Designing a minibinder against a tail fiber assembly protein

The target was a tail fiber assembly protein from the Enterobacter cloacae complex.

Target sequence: MSDEYAIIRDGVVVNRIKYDGVSDYAVDDDATLEPCDESVLIGYFYKDGVFSSPPSVKISSEEMISLNSAEKEFRIEQAKAKIMVPQTKLLLGRDVSDAEKDYLNKWIDYIDKVQSLDVTESMVWPPIPE

Starting binder sequence: NEEEEERRQIALYFKVVAYRLSKKLNENKLFKSPEEKKDAMQVIFDLIQILEKSPDKEEAQEAQRKLAILIEVMKKALEQ

Predicted starting complex, target first:
Amino acid sequence: MSDEYAIIRDGVVVNRIKYDGVSDYAVDDDATLEPCDESVLIGYFYKDGVFSSPPSVKISSEEMISLNSAEKEFRIEQAKAKIMVPQTKLLLGRDVSDAEKDYLNKWIDYIDKVQSLDVTESMVWPPIPE
Amino acid sequence: NEEEEERRQIALYFKVVAYRLSKKLNENKLFKSPEEKKDAMQVIFDLIQILEKSPDKEEAQEAQRKLAILIEVMKKALEQ
Repeated sequence: MSDEYAIIRDGVVVNRIKYDGVSDYAVDDDATLEPCDESVLIGYFYKDGVFSSPPSVKISSEEMISLNSAEKEFRIEQAKAKIMVPQTKLLLGRDVSDAEKDYLNKWIDYIDKVQSLDVTESMVWPPIPE
Repeated sequence: NEEEEERRQIALYFKVVAYRLSKKLNENKLFKSPEEKKDAMQVIFDLIQILEKSPDKEEAQEAQRKLAILIEVMKKALEQ
């Protein structure tokens, strides 16, 4: 059998450990141990002896719009944090290298793309600049 | 392909669950400040991005493990 076990809480895999299945191993009162293989990921469900990937979440259009709005705000804040130092250099009149200008332009282009997204429609998040 | 779809579904699950828990924590005034809520959401969204998009399987799995821990912490805070 497997020497890997899933720690399960409320029907969800919250960790994977190596365990021999025989030695005493204590888990919290609201958790259980179940043998698993490497295909079982943290976040999978466990019910009646069966592991499964999470099903499609049921989420209303209203909640999805709210979630997408929160993620849009997060992505804009993330990008602003990335440009803060080069932007401050420009405001202070310091020289900014060509590499720093390219970095800044990539993140500003990303901000523009994210800001233009309509959270009430089907949308795809632009890739995060490297 | 099926692996990309699976990662997308796992990422969506964690995103929805973490968002719902953060709203409940906020409604119950369990964040010390608006900045604490913002910081928590930043960590959550950063981990979701890694989980869904990282080409490094080990990095994605570690992000998933961290998300499961954060969700458990939030659930425990609501149980007080």

All structures, and all judgments of whether binding rose, fell or held steady, were computed rather than measured.

Scoring the first candidate, p.Arg20Leu, p.Phe45Tyr and p.Glu72Lys, suggested much poorer binding than the starting design. Binder Arg20 had formed a salt bridge with target Glu63 and a hydrogen bond to the backbone of target Lys58, which leucine's side chain cannot do. Binder Phe45 had rested on target Ala70, Glu71 and Phe74, and binder Glu72 on target Arg9. The candidate could not be placed reliably and was dropped.

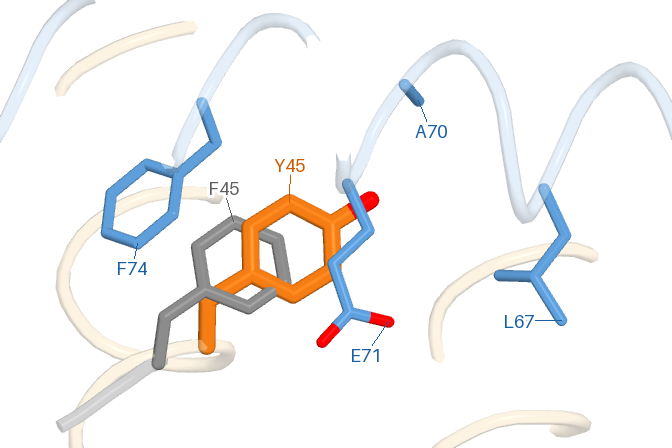
The p.Phe45Tyr substitution, old side chain in gray and new in orange, with target Leu67, Ala70, Glu71 and Phe74 in blue. Dashes in these pictures mark polar contacts in a single prediction; the text goes by what most predictions agree on, which may be fewer bonds.

Modeling suggested that, with p.Gln9Arg, p.Phe14Ile, p.Arg20Ala and p.Glu72Asp, the binder lost much of its affinity. Again no dependable complex emerged. Losing binder Arg20 was a plausible shared cause, although binder Phe14, which had lain against target Gly43, changed too.

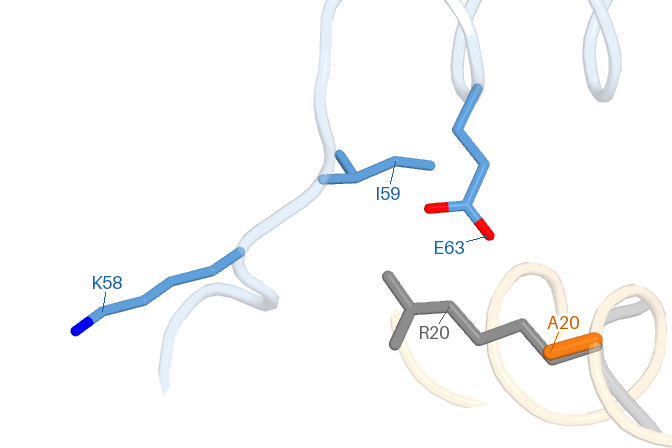
The p.Arg20Ala substitution, overlaid on the earlier pose, with target Lys58, Ile59 and Glu63.

For p.Phe14Val, p.Phe45Ile and p.Gln64Ala, the prediction was weaker binding than the starting design. Binder Val14 made no lasting contact, and binder Ala64 still touched target Ile42 but could not hydrogen-bond to its backbone. Binder Ile45 kept target Glu71 and Phe74 while trading Ala70 for Arg75. The smaller side chains may have filled the interface less well.

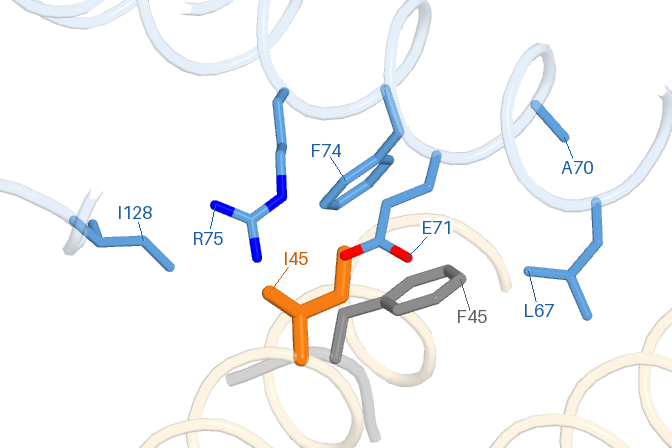
The p.Phe45Ile substitution with target Ala70, Glu71, Phe74 and Arg75.

The candidate with p.Glu6Lys, p.Ile10Phe, p.Phe14Gln and p.Arg65Ile was set against the starting design, and its predicted binding was inferior. Binder Phe10 and Ile65 added packing on target Gly43 and Val14, respectively. However, binder position 6 lost its hydrogen bond to target Tyr44, binder Gln14 found no stable partner, and binder Gln49 let go of target Gln78. These losses may have outweighed the added packing.

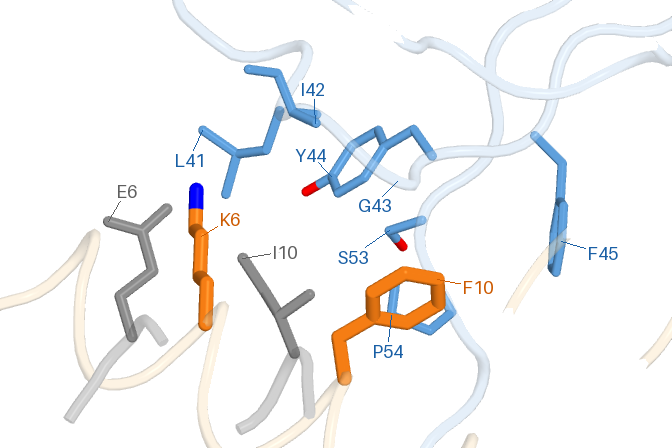
The p.Ile10Phe and p.Glu6Lys substitutions with target Leu41, Gly43, Tyr44 and Pro54.

Scoring p.Tyr13Thr, p.Tyr19Ile and p.Asp46Phe suggested essentially unchanged binding, so the starting design stayed. Binder Thr13 kept target Pro54 but lost target Phe45 and Val57, and binder Ile19 gave up the hydrogen bond to the backbone of target Ser66. Binder Phe46 met target Phe74, as aspartate had. The binder shifted, and new contacts from its second helix to target Glu73 and Glu77 may have compensated.

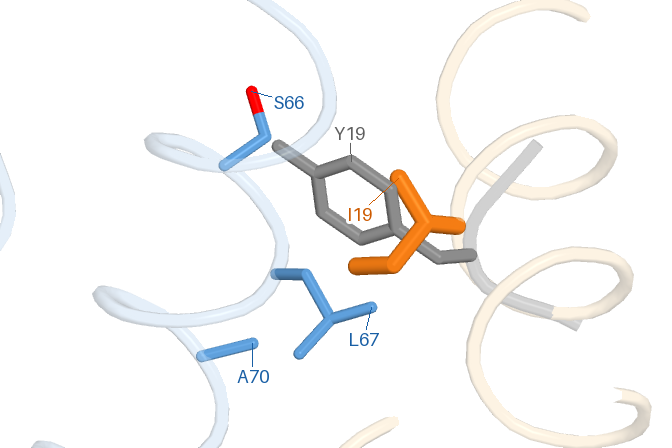
The p.Tyr19Ile substitution, old binder overlaid on the new pose, with target Ser66, Leu67 and Ala70.

Modeling suggested that, with p.Leu12Tyr, p.Tyr13Phe, p.Arg20Val and p.Met41Trp, affinity fell sharply. Binder Leu12 and Tyr13 had both leaned on target Val57, while binder Met41 had no regular partner. No trustworthy structure showed what the new residues did, but the result echoed the earlier replacements of binder Arg20.

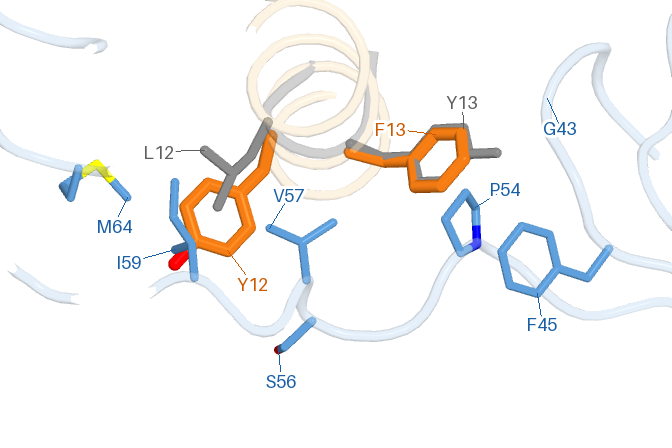
The p.Tyr13Phe and p.Leu12Tyr substitutions, overlaid on the earlier pose, with target Phe45, Pro54 and Val57.

For p.Glu6Val, p.Tyr19His, p.Gln42Asn and p.Gln61Lys, the prediction was improved binding, making this the best design so far. On the binder's third helix, Gln61 had only grazed target Leu41, whereas lysine hydrogen-bonded to the backbone of target Val14 and lay against Ile42. Binder His19 hydrogen-bonded to target Ser66, and binder Asn42 stayed on target Phe74. The pose shifted, and the hydrogen bonds from binder positions 6 and 64 disappeared. Lysine's reach may have helped, though no substitution was tested alone.

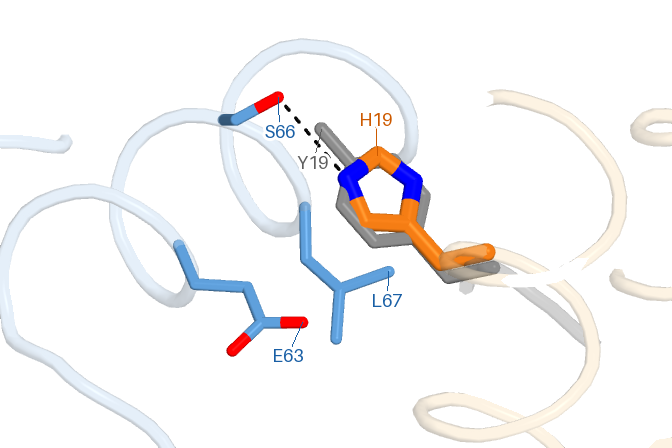
The p.Tyr19His substitution, old binder overlaid on the new pose, with target Glu63, Ser66 and Leu67.

The candidate with p.Glu2Arg, p.Ile10Ala and p.Asp46Glu was set against the best design so far, and its predicted binding was superior, so all three were kept. Binder Arg2 settled onto target Leu41, and binder Glu46 remained on target Phe74. Binder Ala10 lost target Gly43 but kept Pro54, while binder Val6 now packed against both and binder Gln9 also reached target Pro54. The small alanine perhaps let the first helix sit closer.

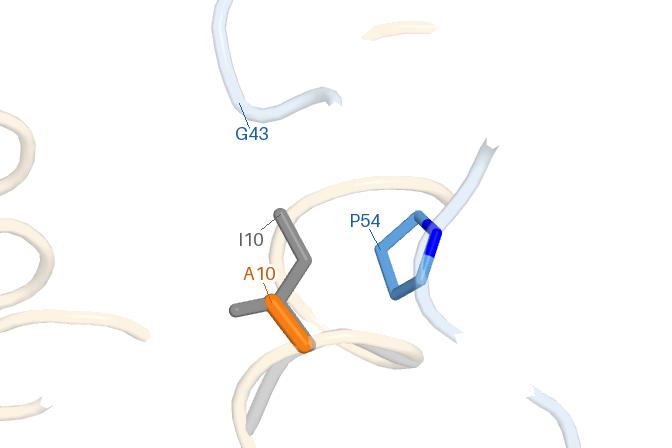
The p.Ile10Ala substitution with target Gly43 and Pro54.

Scoring p.Lys38Leu, p.Asn42Ile and p.Ile69Tyr suggested little change in binding, and they were not kept. Binder Lys38 had formed salt bridges with target Glu73 and Glu77. Leucine instead packed against those residues and target Phe74, while binder Ile42 added contact with target Glu77. Binder Tyr69 only brushed target Asp10, where isoleucine had packed. Nonpolar contact may have roughly repaid the lost charge pairing.

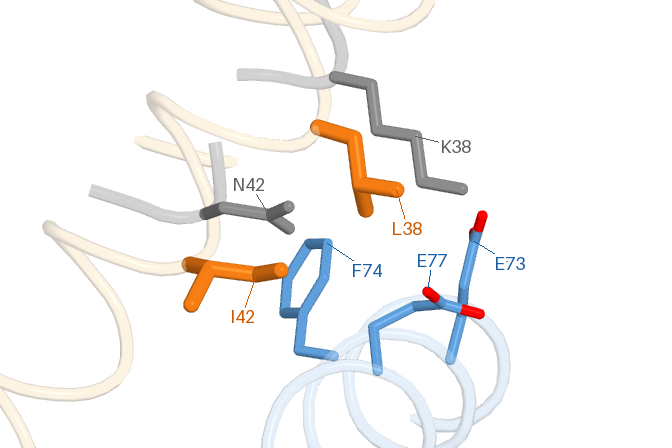
The p.Lys38Leu and p.Asn42Ile substitutions with target Glu73, Phe74 and Glu77.

Modeling suggested that, with p.Glu35Gln, p.Gln64Ile and p.Arg65Glu, the binder gained affinity, and this became the best design so far. Binder Ile64 gave up a hydrogen bond to the backbone of target Gly43 but covered target Val12, Val14, Ile42 and Gly43, a nonpolar patch suited to isoleucine. Binder Arg65 had paired with target Asp10 while lying against the like-charged target Arg9, and glutamate now paired with that arginine instead. Either change could have contributed. Binder position 35 had no lasting contact before or after.

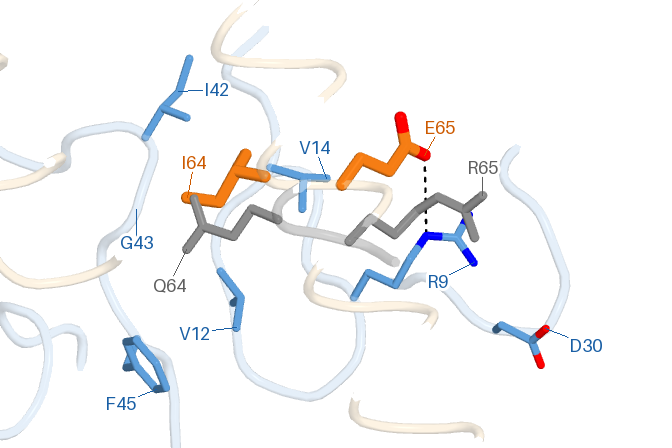
The p.Gln64Ile and p.Arg65Glu substitutions with target Arg9, Val12, Val14, Ile42 and Gly43.

For p.His19Phe, p.Ser22Ile, p.Phe45Leu and p.Glu72Lys, the prediction was about equal binding, and none was adopted. Binder Phe19 lost the hydrogen bond to target Ser66 but added packing on Glu63. Binder Leu45 held target Glu71 and Phe74 without reaching Leu67 or Ala70, and binder position 22 stayed out of the interface. Binder Lys72 replaced an acid near target Asp10 and Asp30 and formed a salt bridge with the latter, possibly offsetting the losses.

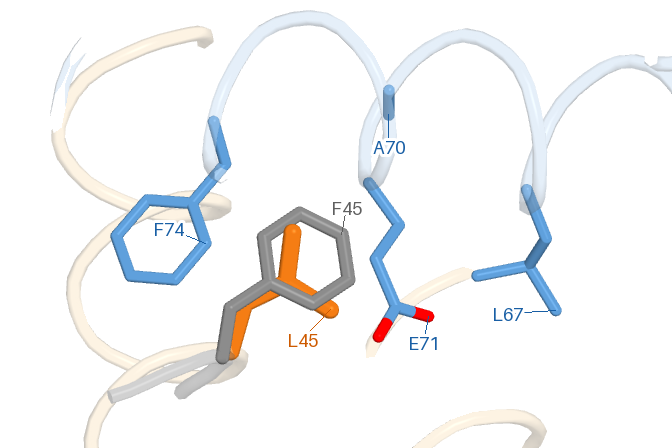
The p.Phe45Leu substitution with target Leu67, Ala70, Glu71 and Phe74.

Set against the best design so far, the candidate with p.Gln9His, p.Gln49Phe and p.Glu72Asp had inferior predicted binding. Binder Phe49 still touched target Ile128 but lost the hydrogen bond to target Gln78, a plausible cost. Binder His9 remained on target Pro54, and binder Asp72 still put negative charge beside target Asp10. Elsewhere, binder Leu12 slipped off target Val57.

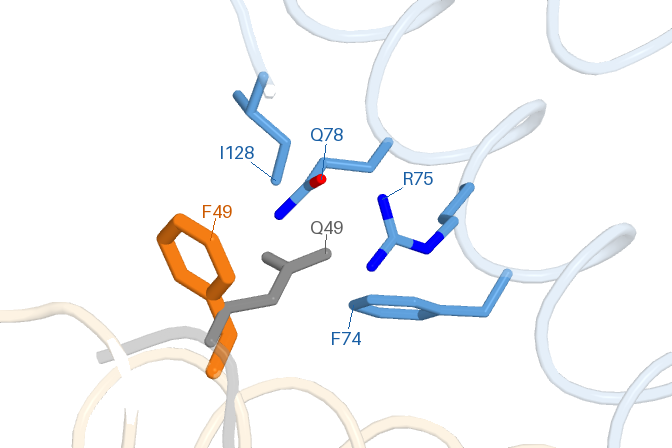
The p.Gln49Phe substitution with target Phe74, Gln78 and Ile128.

Scoring p.Glu3Val, p.Arg20Gln and p.Lys38Met suggested far poorer binding. Binder Val3 lost target Leu41, binder Gln20 held neither target Lys58 nor Glu63, and neighboring His19 came away from target Ser66. Binder Met38 exchanged salt bridges for packing on target Glu77 and Gln78. Since an earlier candidate had tolerated losing those bridges, the missing binder Arg20 was the stronger suspect.

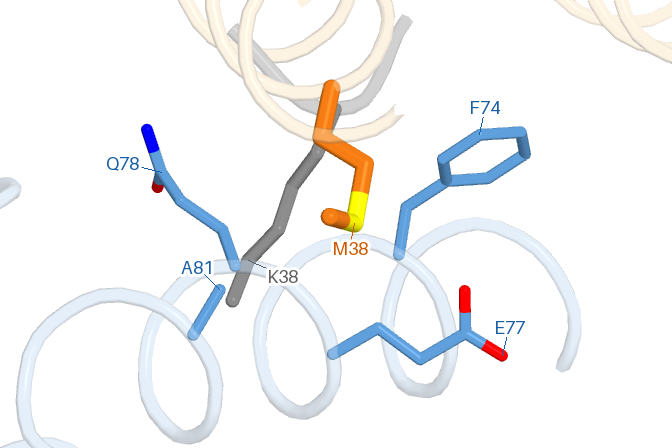
The p.Lys38Met substitution, old binder overlaid on the new pose, with target Phe74, Glu77 and Gln78.

Modeling suggested that, with p.Lys15Arg, p.Ile64His and p.Ile69Tyr, the binder lost affinity. Binder Arg15 preserved the salt bridge to target Glu71 but brought its charge near target Arg75. The more polar binder His64 no longer covered target Val14 or Ile42, and binder Tyr69 left target Arg9. Both repulsion and thinner packing could have played a part.

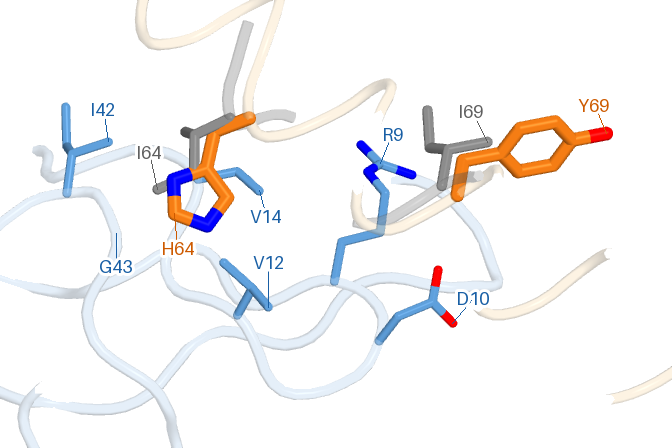
The p.Ile64His and p.Ile69Tyr substitutions with target Arg9, Asp10, Val12, Val14 and Ile42.

For p.Ala10Phe, p.Arg20Gln, p.Phe45Val and p.Gln49Thr, the prediction was greatly weakened binding. Binder Gln20 hydrogen-bonded to target Glu63 but supplied neither the salt bridge nor the bond to target Lys58. Binder Val45 lost target Leu67 and Ala70, and binder Thr49 lost target Gln78. Binder Phe10 spread onto target Val12, Gly43 and Phe45, yet binder Ile64 withdrew from target Val12 and Val14, so the ring may have gained contact at another residue's expense.

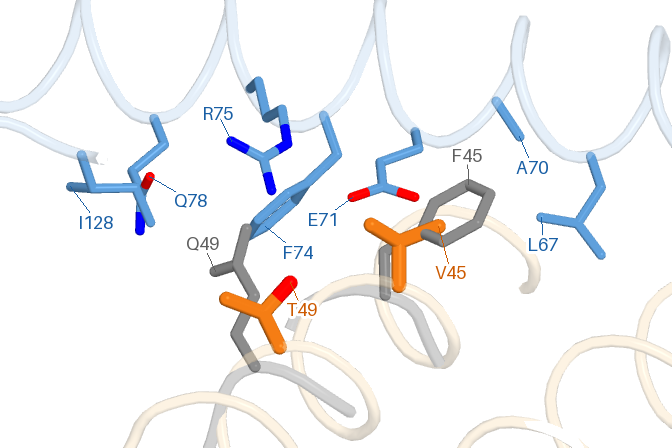
The p.Phe45Val and p.Gln49Thr substitutions with target Leu67, Glu71, Phe74, Gln78 and Ile128.

The candidate with p.Lys53Leu, p.Ile69Glu and p.Ile71Leu was compared with the best design so far, and its predicted binding was indistinguishable, so it was set aside. Binder Leu53, Glu69 and Leu71 only skimmed target Ile128, Arg9 and Asp10, respectively, although binder Ile69 had packed against that arginine. These positions seemed peripheral, and a new hydrogen bond from binder Asn42 to target Glu77 brought no evident net benefit.

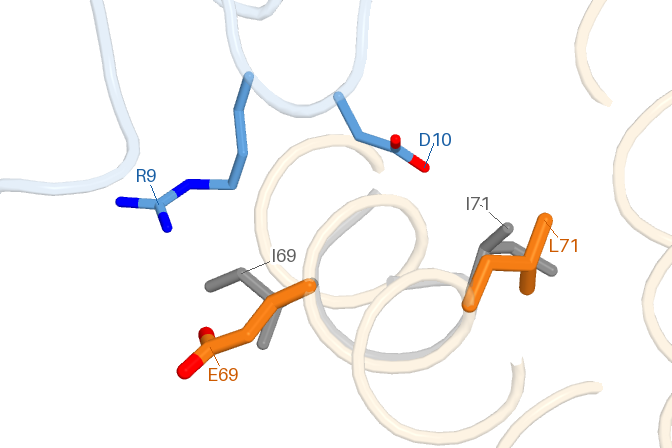
The p.Ile69Glu and p.Ile71Leu substitutions with target Arg9 and Asp10.

Scoring p.Gln9Ala, p.Tyr13His, p.Met41Ala and p.Lys61Arg suggested roughly unchanged binding, and none was carried forward. Binder Ala9 kept target Pro54. Binder His13 retained tyrosine's packing on target Phe45, Pro55 and Val57 and added a hydrogen bond to the Pro55 backbone. Binder Arg61 hydrogen-bonded to the backbone of target Val14 instead of to Asn15, and binder Met41 had little contact to lose. The replacements apparently did much the same jobs.

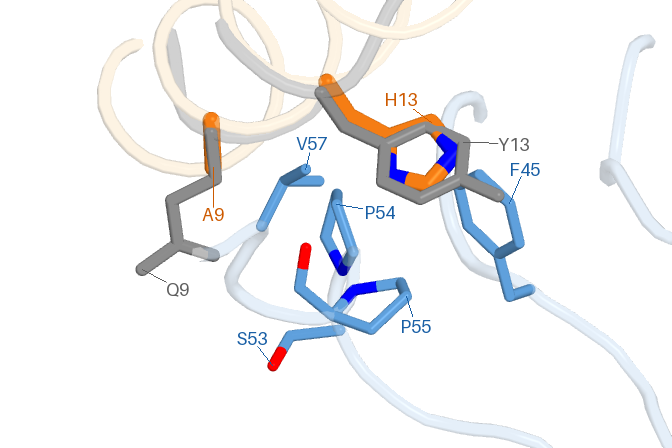
The p.Tyr13His and p.Gln9Ala substitutions with target Phe45, Pro54, Pro55 and Val57.

Modeling suggested that, with p.Val16Met, p.Asn42Asp and p.Ala68Tyr, the binder lost a great deal of affinity. Binder Met16 kept target Ile59 but exchanged Val57 for Leu67, while binder Asp42 and Tyr68 lost target Phe74 and Arg9, respectively. The pose moved, and the start of the first helix shed contacts with target Leu41 and Tyr44. The larger side chains may not have fitted where valine and alanine had sat.

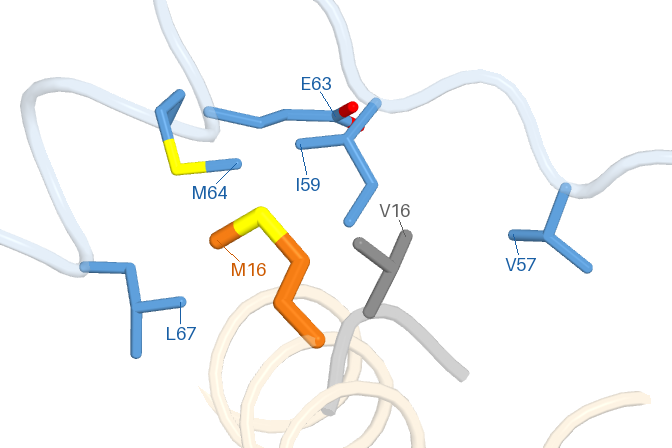
The p.Val16Met substitution with target Val57, Ile59 and Leu67.

For p.Val6Phe, p.Met41His, p.Gln49Ile and p.Lys61Asn, the prediction was weaker binding. Binder Ile49 and Asn61 lost the hydrogen bonds to target Gln78 and Asn15, respectively, and binder His41 found no partner. Binder Phe6 traded target Leu41 for Ile42, while binder Arg2 and Glu3 lost their hold around target Leu41 and Tyr44, perhaps displaced by the ring.

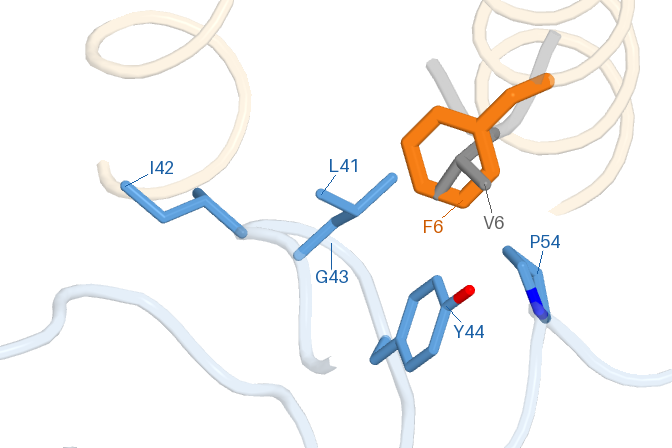
The p.Val6Phe substitution with target Leu41, Ile42, Gly43, Tyr44 and Pro54.

The best design overall was the tenth candidate, which had accumulated p.Glu2Arg, p.Glu6Val, p.Ile10Ala, p.Tyr19His, p.Glu35Gln, p.Gln42Asn, p.Asp46Glu, p.Gln61Lys, p.Gln64Ile and p.Arg65Glu. Its interface was modeled with confidence, and its predicted binding was far better than the starting design's.

Final binder sequence: NREEEVRRQAALYFKVVAHRLSKKLNENKLFKSPQEKKDAMNVIFELIQILEKSPDKEEAKEAIEKLAILIEVMKKALEQ

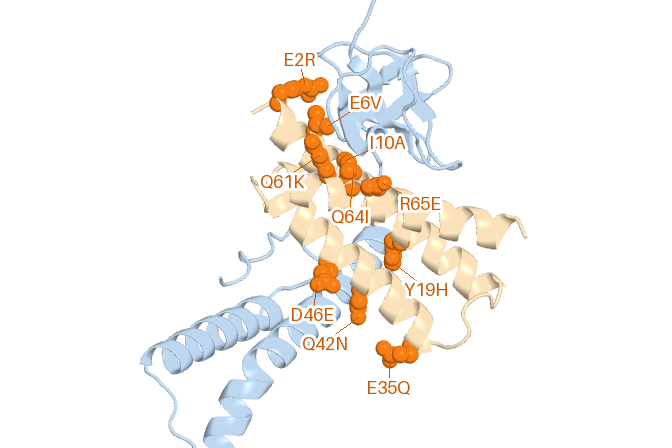
The final complex, target in pale blue and binder in pale orange, with side chains that differ from the start as orange spheres.

Because substitutions always came in groups, what this target wants at any one position remained an inference. Most consistently, the predictions favored arginine at binder position 20, linking target Glu63 and the Lys58 backbone: every candidate that replaced it fared far worse. Elsewhere on the first helix, they favored compact nonpolar residues, with binder Val6 and Ala10 by target Pro54 and binder Val16 on target Val57 and Ile59. They also favored keeping binder Phe14 on target Val12 and binder Lys15 opposite target Glu71. Binder positions 13 and 19 were more forgiving.

On the second helix, the predictions favored phenylalanine at binder position 45 against target Leu67, Ala70, Glu71 and Phe74, with leucine tolerated in one combination, and glutamine at position 49 to hydrogen-bond with target Gln78. On the third, they favored a long basic side chain at binder position 61 near target Val14 and Asn15, isoleucine at 64 on the nonpolar patch of target Val12, Val14 and Ile42, and glutamate at 65 facing target Arg9.

The binder changes to avoid, going by the same predictions, were replacing Arg20, Phe14 or Gln49, putting a beta-branched residue at position 45, thinning the nonpolar contact at 64, and adding bulk at 6, 10, 16 or 68.